The target is a CRAL-TRIO domain-containing protein from a viral metagenome; domains of this family are best known for holding small, greasy molecules. The binder is a minibinder of 68 residues. Everything said here about structure or outcome comes from a model's prediction; nothing has been measured at the bench.

Target sequence: MNGIIVDKNIMTIDIITLLNLRSNNISDNTIINHISSFLQSINVLIINIGKTLTISKIEKNLSFIKKIAIMFYSFQDLNIKSCKLINTPSSFSSIFKFVKPLLTKNALDVIEFEAAPKSECLF

Starting design: DLDLSDLFSPEEQRAIEAYIRRKMREHPEFARYYRRNMRKLRRGSRRIRRILKTIHLSAYLPVAQANR

This is the structural model for those sequences.
Amino acid sequence: MNGIIVDKNIMTIDIITLLNLRSNNISDNTIINHISSFLQSINVLIINIGKTLTISKIEKNLSFIKKIAIMFYSFQDLNIKSCKLINTPSSFSSIFKFVKPLLTKNALDVIEFEAAPKSECLF
Amino acid sequence: DLDLSDLFSPEEQRAIEAYIRRKMREHPEFARYYRRNMRKLRRGSRRIRRILKTIHLSAYLPVAQANR
Repeated sequence: MNGIIVDKNIMTIDIITLLNLRSNNISDNTIINHISSFLQSINVLIINIGKTLTISKIEKNLSFIKKIAIMFYSFQDLNIKSCKLINTPSSFSSIFKFVKPLLTKNALDVIEFEAAPKSECLF
Repeated sequence: DLDLSDLFSPEEQRAIEAYIRRKMREHPEFARYYRRNMRKLRRGSRRIRRILKTIHLSAYLPVAQANR
């Protein structure tokens, strides 16, 4: 499926590509079921956010974001050891600071930002 | 405050609220952590608060339904 690449124990998800699938009438359940079929077999999750992702785009797809979040939190025994969020827009890390406290401890222990555009120099 | 009825049913929202209230009573350290972070969320615009609250409720819905 475009936007989801599984190589052994590593899953890569391209968020903008998945949102484009929805715009081309691929059902949310089709996407969710595909991702779900690999979740218990992977150790590494890479989520490509994409620098062009906007708040407006997220808001328009909020029901899908909800389903993705629920899918991840529905599994009690995931073996995900590392989850990297890459290519994040500059505003994303600020928003995620508010999300982190609302996540479960297991999620917090594995999520890292990767290759944020030197936003750590940030102010 | 924010209306999320288009994303979560009243039953789902009640289940999440009940779970969070119980967890806050049973774990004072969680209660302090939760209150501190909910205060931070009030700083955002209505759009950002709606997004963040959706993610928040989504994180707790499965465990709230499993522990009913």

The starting design lies against a mostly helical face of the target. Much of that face is nonpolar: the target's I55, I58 and L62 in one stretch, I95, F98, V99, P101 and L102 in another, with Y73 near one edge. Charged residues, E59 and K66, sit among them.

The binder meets this face with a loop and two helices. In the loop, L7 rests against L62 and S63 while its backbone hydrogen-bonds to K66, and F8 also lies against K66. Helix 2 brings Y33 and N37 to P101, K40 to F98, and L41 to L102. Helix 3 contributes most: R47 forms a salt bridge with E59, I51 sits against I58 and L62, L52 against F98 and V99, and H56, A59 and P62 extend the contact toward L102, Y73 and S74.

Each trial below applies its substitutions to the baseline, the best design so far. Try to guess each outcome from the chemistry before reading it.

## Trial 1: L7, M38, L41 and L52

The substitutions are L7H+M38L+L41S+L52M, written in full as L7->H + M38->L + L41->S + L52->M. In the starting design, L7 touches the target's L62 and S63, L41 touches L102, and L52 lies against F98 and V99. M38 makes only marginal contact with L102.

The variant falls far behind in the prediction, and the starting design remains the baseline. The model finds no reliable placement for the variant, so there are no new contacts to read. One likely contributor is S41, which offers a small polar group where a leucine met a nonpolar residue, but the four changes cannot be separated.

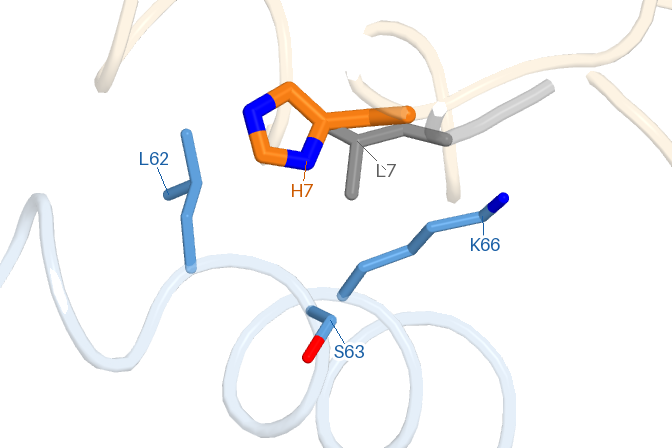
L7->H near the target's L62, S63 and K66, with the old side chain in gray, the new one in orange and the target's residues in blue. Only one of the repeated predictions is pictured each time, with dashes for its possible hydrogen bonds; the text counts only contacts that most of the models share.

## Trial 2: K40, R47 and A59

This trial makes K40->T + R47->A + A59->I. K40, on helix 2, lies against the target's F98. On helix 3, R47 pairs its charge with E59, and the small A59 touches Y73.

The variant comes out ahead in the prediction and becomes the new baseline, carrying T40, A47 and I59. T40 still meets F98. A47 has only slight contact with I55 and E59, but the binder's R50 now forms a salt bridge with E59. I59 reaches both Y73 and L103, and P62 adds I70. The larger nonpolar side chain at 59 probably suits this greasy edge, though the trial does not isolate it.

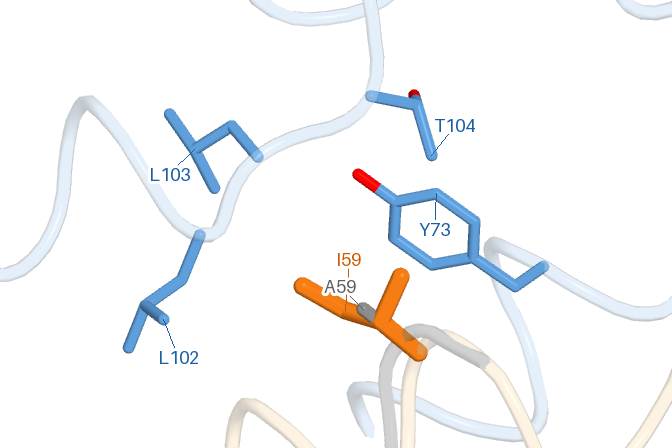
A59->I beside the target's Y73, L102 and L103.

## Trial 3: L7, R50, I51 and I59

Here the substitutions are L7->Y + R50->M + I51->F + I59->H. In the baseline, L7 touches L62 and S63, R50 holds its salt bridge with E59 and also meets L62, I51 sits among I58, E59 and L62, and I59 covers Y73 and L103.

Predicted affinity decreases sharply, and the baseline stays. The binder's placement is too uncertain for any new contacts to be trusted. Methionine carries no charge, so M50 could not replace the salt bridge with E59; that may be part of the loss.

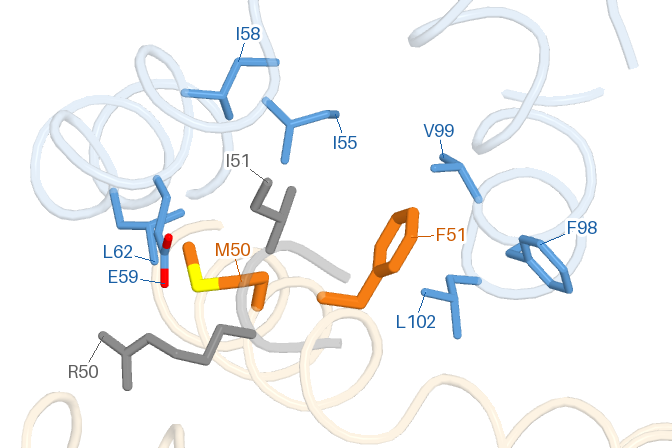
I51->F and R50->M, laid onto the earlier design's pose, near the target's I58, E59, L62 and F98.

## Trial 4: I51, L52 and I59

The next set is I51->N + L52->F + I59->D, all on helix 3. I51 contacts I58, E59 and L62; L52 contacts F98 and V99; I59 contacts Y73 and L103.

This one also comes out far behind in the prediction, leaving the baseline unchanged. Again the model offers no dependable pose. Two of the three changes put polar or charged groups where nonpolar side chains had met a largely nonpolar surface, which is a plausible reason for the drop.

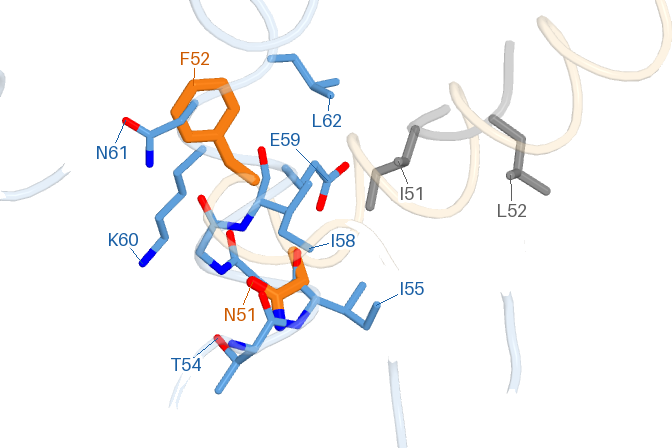
L52->F and I51->N, laid onto the earlier design's pose, near the target's I55, I58, E59 and L62.

## Trial 5: T40, L52 and P62

The substitutions are T40->Y + L52->W + P62->V. T40 touches the target's F98, L52 sits against F98 and V99, and P62, near the end of helix 3, meets I70, Y73 and S74.

Predicted affinity decreases by a large margin, and the baseline is kept. This time the binder is placed differently on the target: Y40 and W52 have no lasting contact with it, and V62 meets L103 instead of its former neighbors. Two much larger aromatic side chains may be too bulky for the original arrangement, though the contacts cannot say which change shifts the pose.

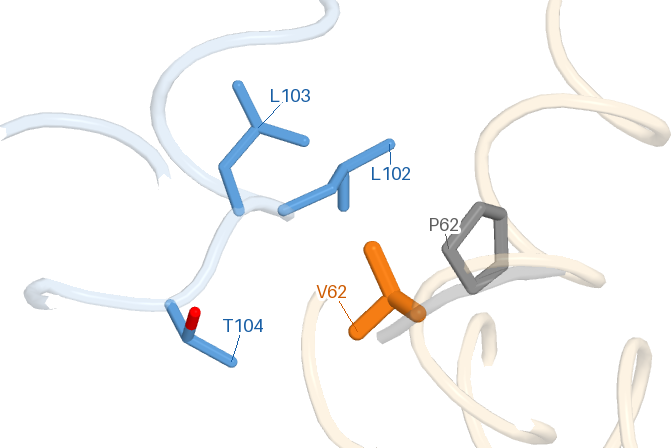
P62->V near the target's L102, L103 and T104, with the old binder laid onto the new pose.

## Trial 6: L7, I51 and P62

This trial combines L7->K + I51->T + P62->D. L7 touches L62 and S63 and hydrogen-bonds to K66 through its backbone. I51 lies against I58, E59 and L62, and P62 against I70, Y73 and S74.

The result is far behind the baseline in the prediction, so nothing is carried forward. No trustworthy placement emerges. Among the possible causes, K7 brings a positive charge close to the target's K66, and like charges repel.

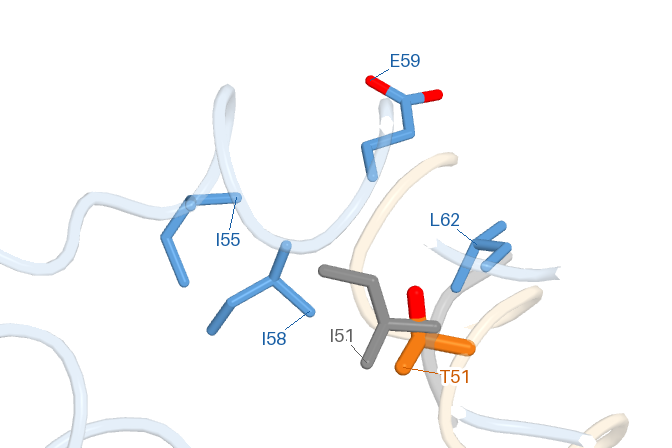
I51->T, laid onto the earlier design's pose, near the target's I55, I58, E59 and L62.

## Trial 7: L7, I51 and L52

The substitutions are L7->I + I51->E + L52->F. The old residues are the familiar L7 at L62, S63 and K66, I51 at I58, E59 and L62, and L52 at F98 and V99.

The variant drops far behind in the prediction; the baseline stands. Its pose cannot be relied on, so the new contacts are unknown. E51 would put a negative charge near the target's own negative E59 and among nonpolar residues, a likely burden whatever the other two changes do.

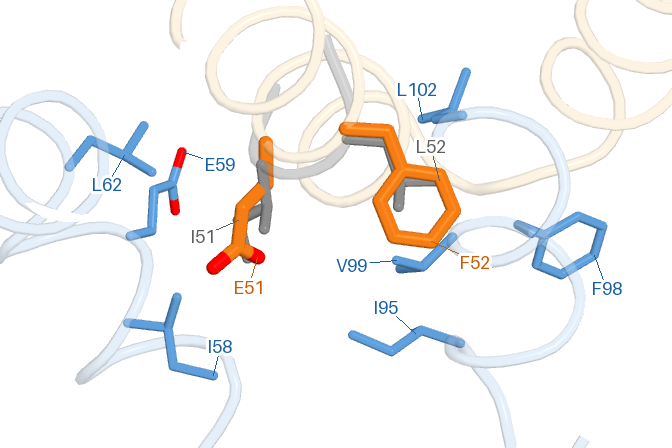
I51->E and L52->F, laid onto the earlier design's pose, near the target's I58, E59, L62 and F98.

## Trial 8: L7, Y33, I48 and V63

Now the set is L7->V + Y33->F + I48->M + V63->E. L7 makes its usual loop contacts, and Y33 on helix 2 touches P101. On helix 3, I48 only grazes I55, while V63 has no lasting contact.

The variant comes out ahead in the prediction. The new baseline carries V7, F33, M48 and E63 alongside the earlier gains. V7 meets L62 and K66 and keeps the backbone hydrogen bond to K66. F33 reaches L102 as well as P101, and M48 now touches I55 and I95. E63 still contacts nothing steadily. Elsewhere, L41 gains F98, while N37 loses P101 and P62 loses Y73. Methionine's long, flexible nonpolar side chain probably helps position 48 reach its greasy neighbors, but credit for the gain belongs to the set.

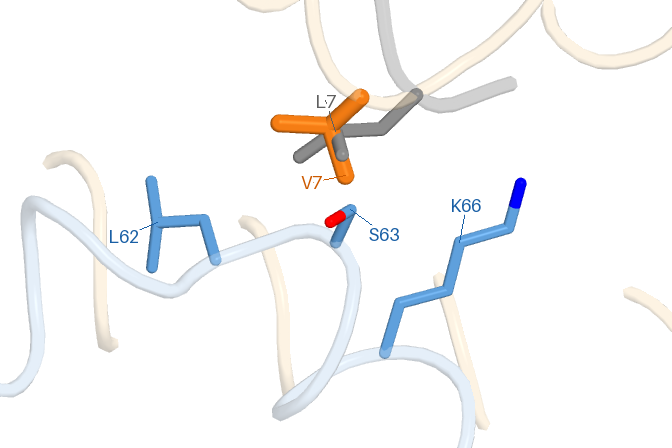
L7->V near the target's L62, S63 and K66.

## Trial 9: F8, I51 and I55

The substitutions are F8->L + I51->V + I55->M. F8 lies against K66. I51 now touches I55, I58, E59 and L62 on the target, and the binder's I55 touches I65 and V99.

Predicted affinity decreases greatly, and the baseline stays. L8 keeps its contact with K66, but V51 holds only I58 and E59, and M55 has just a faint contact with I65. T54 and S58 both lose K66. Valine is smaller than isoleucine, which may explain the thinner contact at 51. Still, the listed losses look modest beside so large a drop.

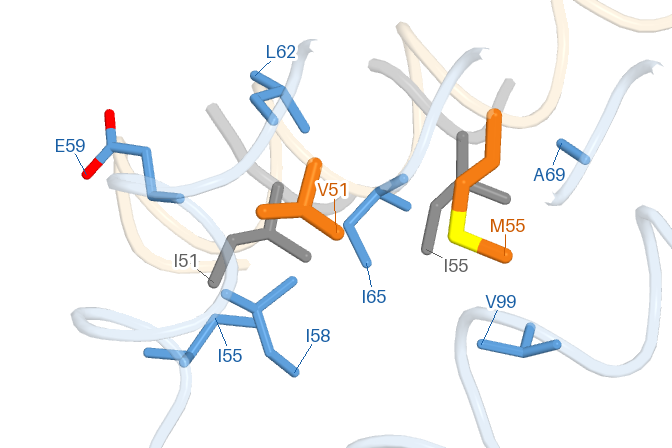
I51->V and I55->M near the target's I58, L62, I65 and V99.

## Trial 10: F8, E12 and N37

This trial makes F8->W + E12->W + N37->I. F8 lies against K66, E12 on helix 1 forms a salt bridge with that same lysine, and N37 on helix 2 touches F98.

The variant is far behind in the prediction, and the baseline does not change. The model cannot place it with confidence. W12 has no charge to pair with K66, so losing that attraction may matter, although the other changes are equally open to suspicion.

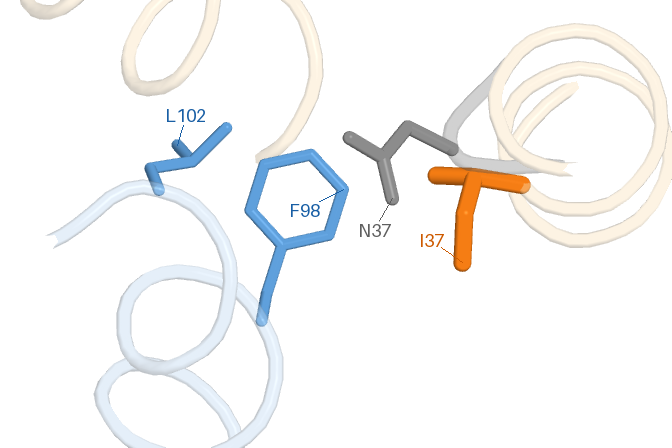
N37->I, laid onto the earlier design's pose, near the target's F98 and L102.

## Trial 11: V7, T40, S58 and I59

The substitutions are V7->L + T40->R + S58->A + I59->A. V7 touches L62 and K66, T40 touches F98, S58 touches K66, and I59 covers Y73 and L102.

The variant comes out behind in the prediction, plainly but not drastically, and the baseline is retained. L7 meets L62 and S63 with its backbone hydrogen bond intact, R40 stays on F98, A58 moves to I70, and A59 still touches Y73 and L102. Meanwhile E12 loses its salt bridge with K66, and R50 loses L62. Alanine at 59 offers less nonpolar surface than isoleucine, a possible part of the cost.

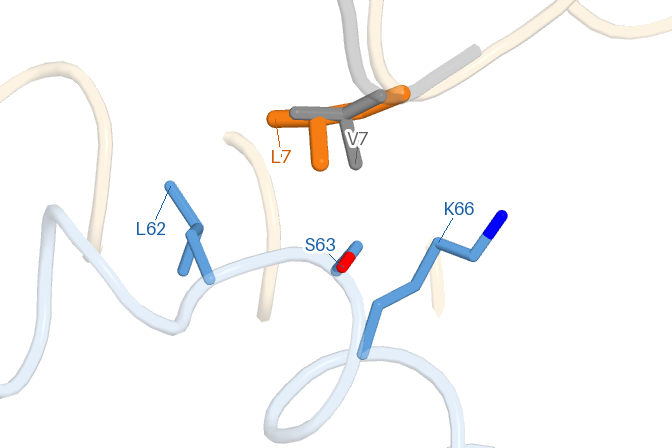
V7->L near the target's L62, S63 and K66.

## Trial 12: F8, T40 and H56

Here the changes are F8->D + T40->I + H56->V. F8 lies against K66, T40 against F98, and H56 on helix 3 against F98 and L102.

Predicted affinity decreases strongly, so the baseline remains. No reliable pose is available for comparison. D8 could in principle attract the positive K66, so charge alone does not account for the result; losing phenylalanine's large nonpolar surface is one possible cause.

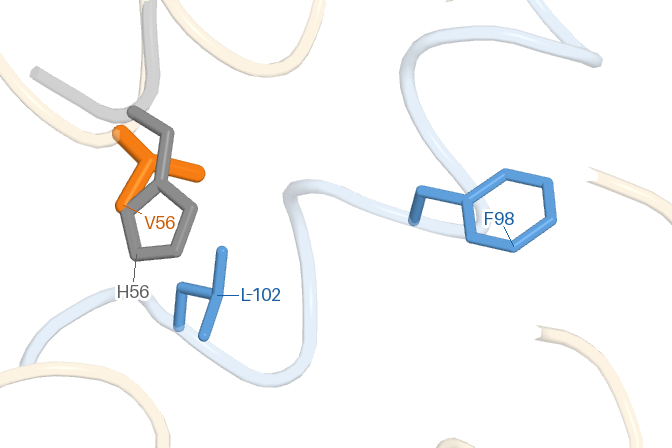
H56->V near the target's F98 and L102.

## Trial 13: R49, H56 and P62

The set is R49->Q + H56->M + P62->V. R49 makes no steady contact, H56 touches F98 and L102, and P62 touches I70.

The variant comes out ahead in the prediction, and Q49, M56 and V62 join the new baseline. Q49 still has no steady contact. M56 keeps both F98 and L102, while V62 meets I70 and Y73. The unchanged E63 now contacts Y73 and hydrogen-bonds with it, though S58 loses K66. Methionine is probably a good match for the nonpolar pair at 56, but the three changes arrive together. V62 also appeared in the shifted pose of trial 5, so its effect seems to depend on its companions.

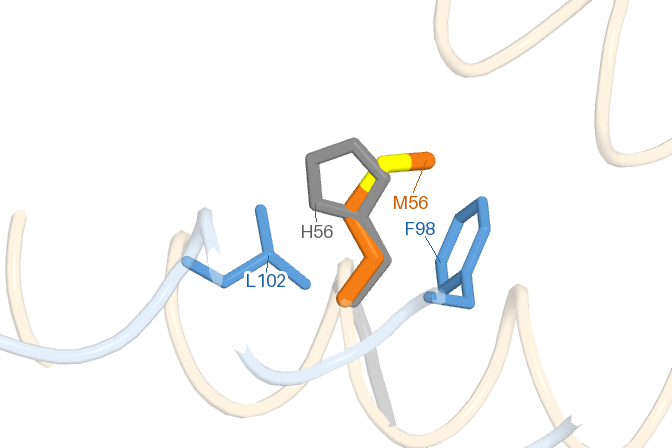
H56->M near the target's F98 and L102.

## Trial 14: E12, I59 and E63

The substitutions are E12->Q + I59->V + E63->M. E12 forms a salt bridge with K66, I59 touches Y73 and L102, and E63 hydrogen-bonds with Y73.

This variant comes out behind in the prediction, and the baseline holds. Q12 keeps a hydrogen bond to K66 but not the salt bridge, V59 retains both old contacts, and M63 touches Y73 without the hydrogen bond. The weaker polar pairing at 12 and 63 is a reasonable explanation, with no way to divide the blame.

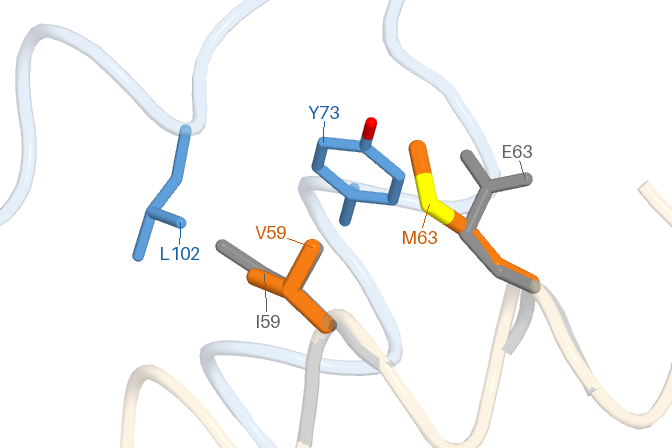
I59->V and E63->M near the target's Y73 and L102.

## Trial 15: V7, E12 and I51

This trial makes V7->M + E12->D + I51->F. V7 touches L62 and K66, E12 pairs with K66, and I51 sits among I55, I58, E59 and L62.

The variant falls far behind in the prediction, and the baseline stays. Its placement is unreliable. D12 keeps the negative charge, so a simple loss of charge is not the answer; the bulkier, aromatic F51 may fit poorly among its neighbors.

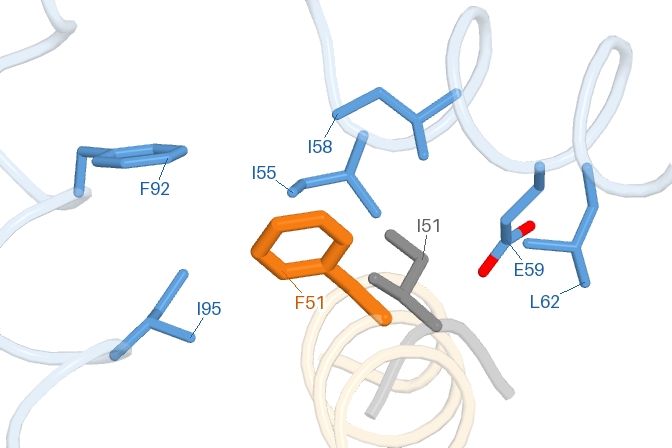
I51->F near the target's I55, I58, L62 and I95.

## Trial 16: F33, I51 and I59

The substitutions are F33->L + I51->L + I59->M. F33 touches P101 and L102, I51 touches I55, I58, E59 and L62, and I59 touches Y73 and L102.

Predicted affinity is essentially unchanged, and the baseline is kept. L33 loses its steady contact, L51 trades I55 and E59 for I95 while holding I58 and L62, and M59 keeps both partners. All three replacements are nonpolar, which may be why the overall balance holds.

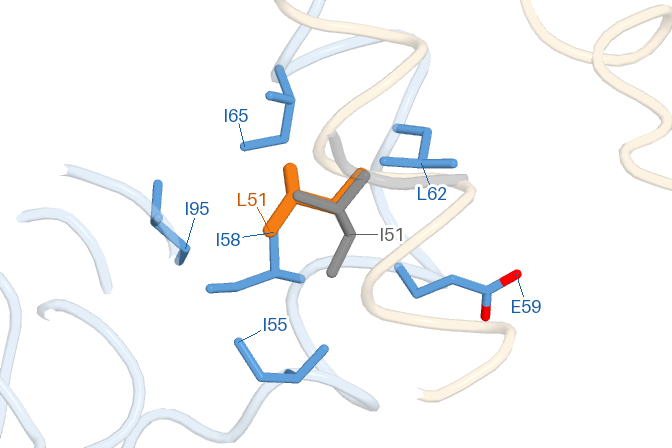
I51->L near the target's I55, I58, L62 and I95.

## The final design

The best design is the baseline set in trial 13. It comes out far ahead of the starting design in the prediction, and its modelled interface is confident. It carries ten substitutions: L7->V, Y33->F, K40->T, R47->A, I48->M, R49->Q, H56->M, A59->I, P62->V and V63->E.

Final design: DLDLSDVFSPEEQRAIEAYIRRKMREHPEFARFYRRNMRTLRRGSRAMQRILKTIMLSIYLVEAQANR

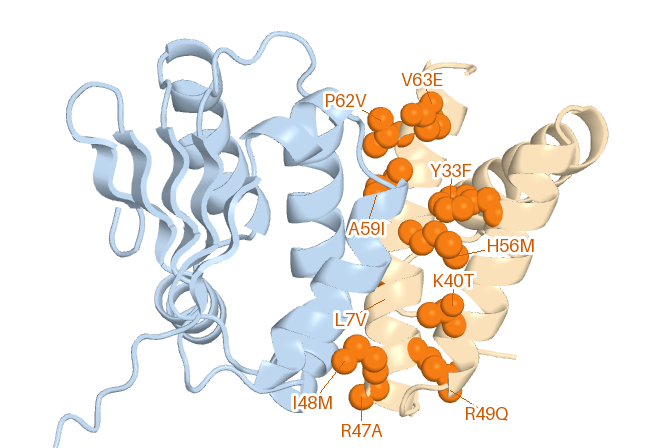
The whole final complex, with the target in pale blue, the binder in pale orange and the side chains that differ from the start as orange spheres.

## What this target wants from a binder

The predictions favor a nonpolar core along helix 3. Position 51 faces I55, I58 and L62 and appears best served by isoleucine; leucine is tolerated in a set that breaks even, while sets with phenylalanine, valine, threonine, asparagine or glutamate all fall far behind. Leucine at 52 is worth keeping, since every set that replaces it does badly, though none tests it alone. Methionine at 48 and 56 and isoleucine at 59 belong to improving sets. At 59, methionine also appears in the set that breaks even, whereas sets with alanine, histidine or aspartate lose ground.

A few polar contacts complete the picture. R50 and E12 offer charges opposite to the target's E59 and K66, and E63 can hydrogen-bond with Y73. Sets that remove any of these score worse, always with other changes present. In the loop, valine at 7 and phenylalanine at 8 are the favored choices; on helix 2, threonine at 40 and an unbroken L41 serve the F98 region.

What to avoid, on this evidence, is polar or charged side chains in the nonpolar core, and bulky aromatics at 51 or 52. Because substitutions were always tried in groups, these are leanings to test one at a time, not settled rules.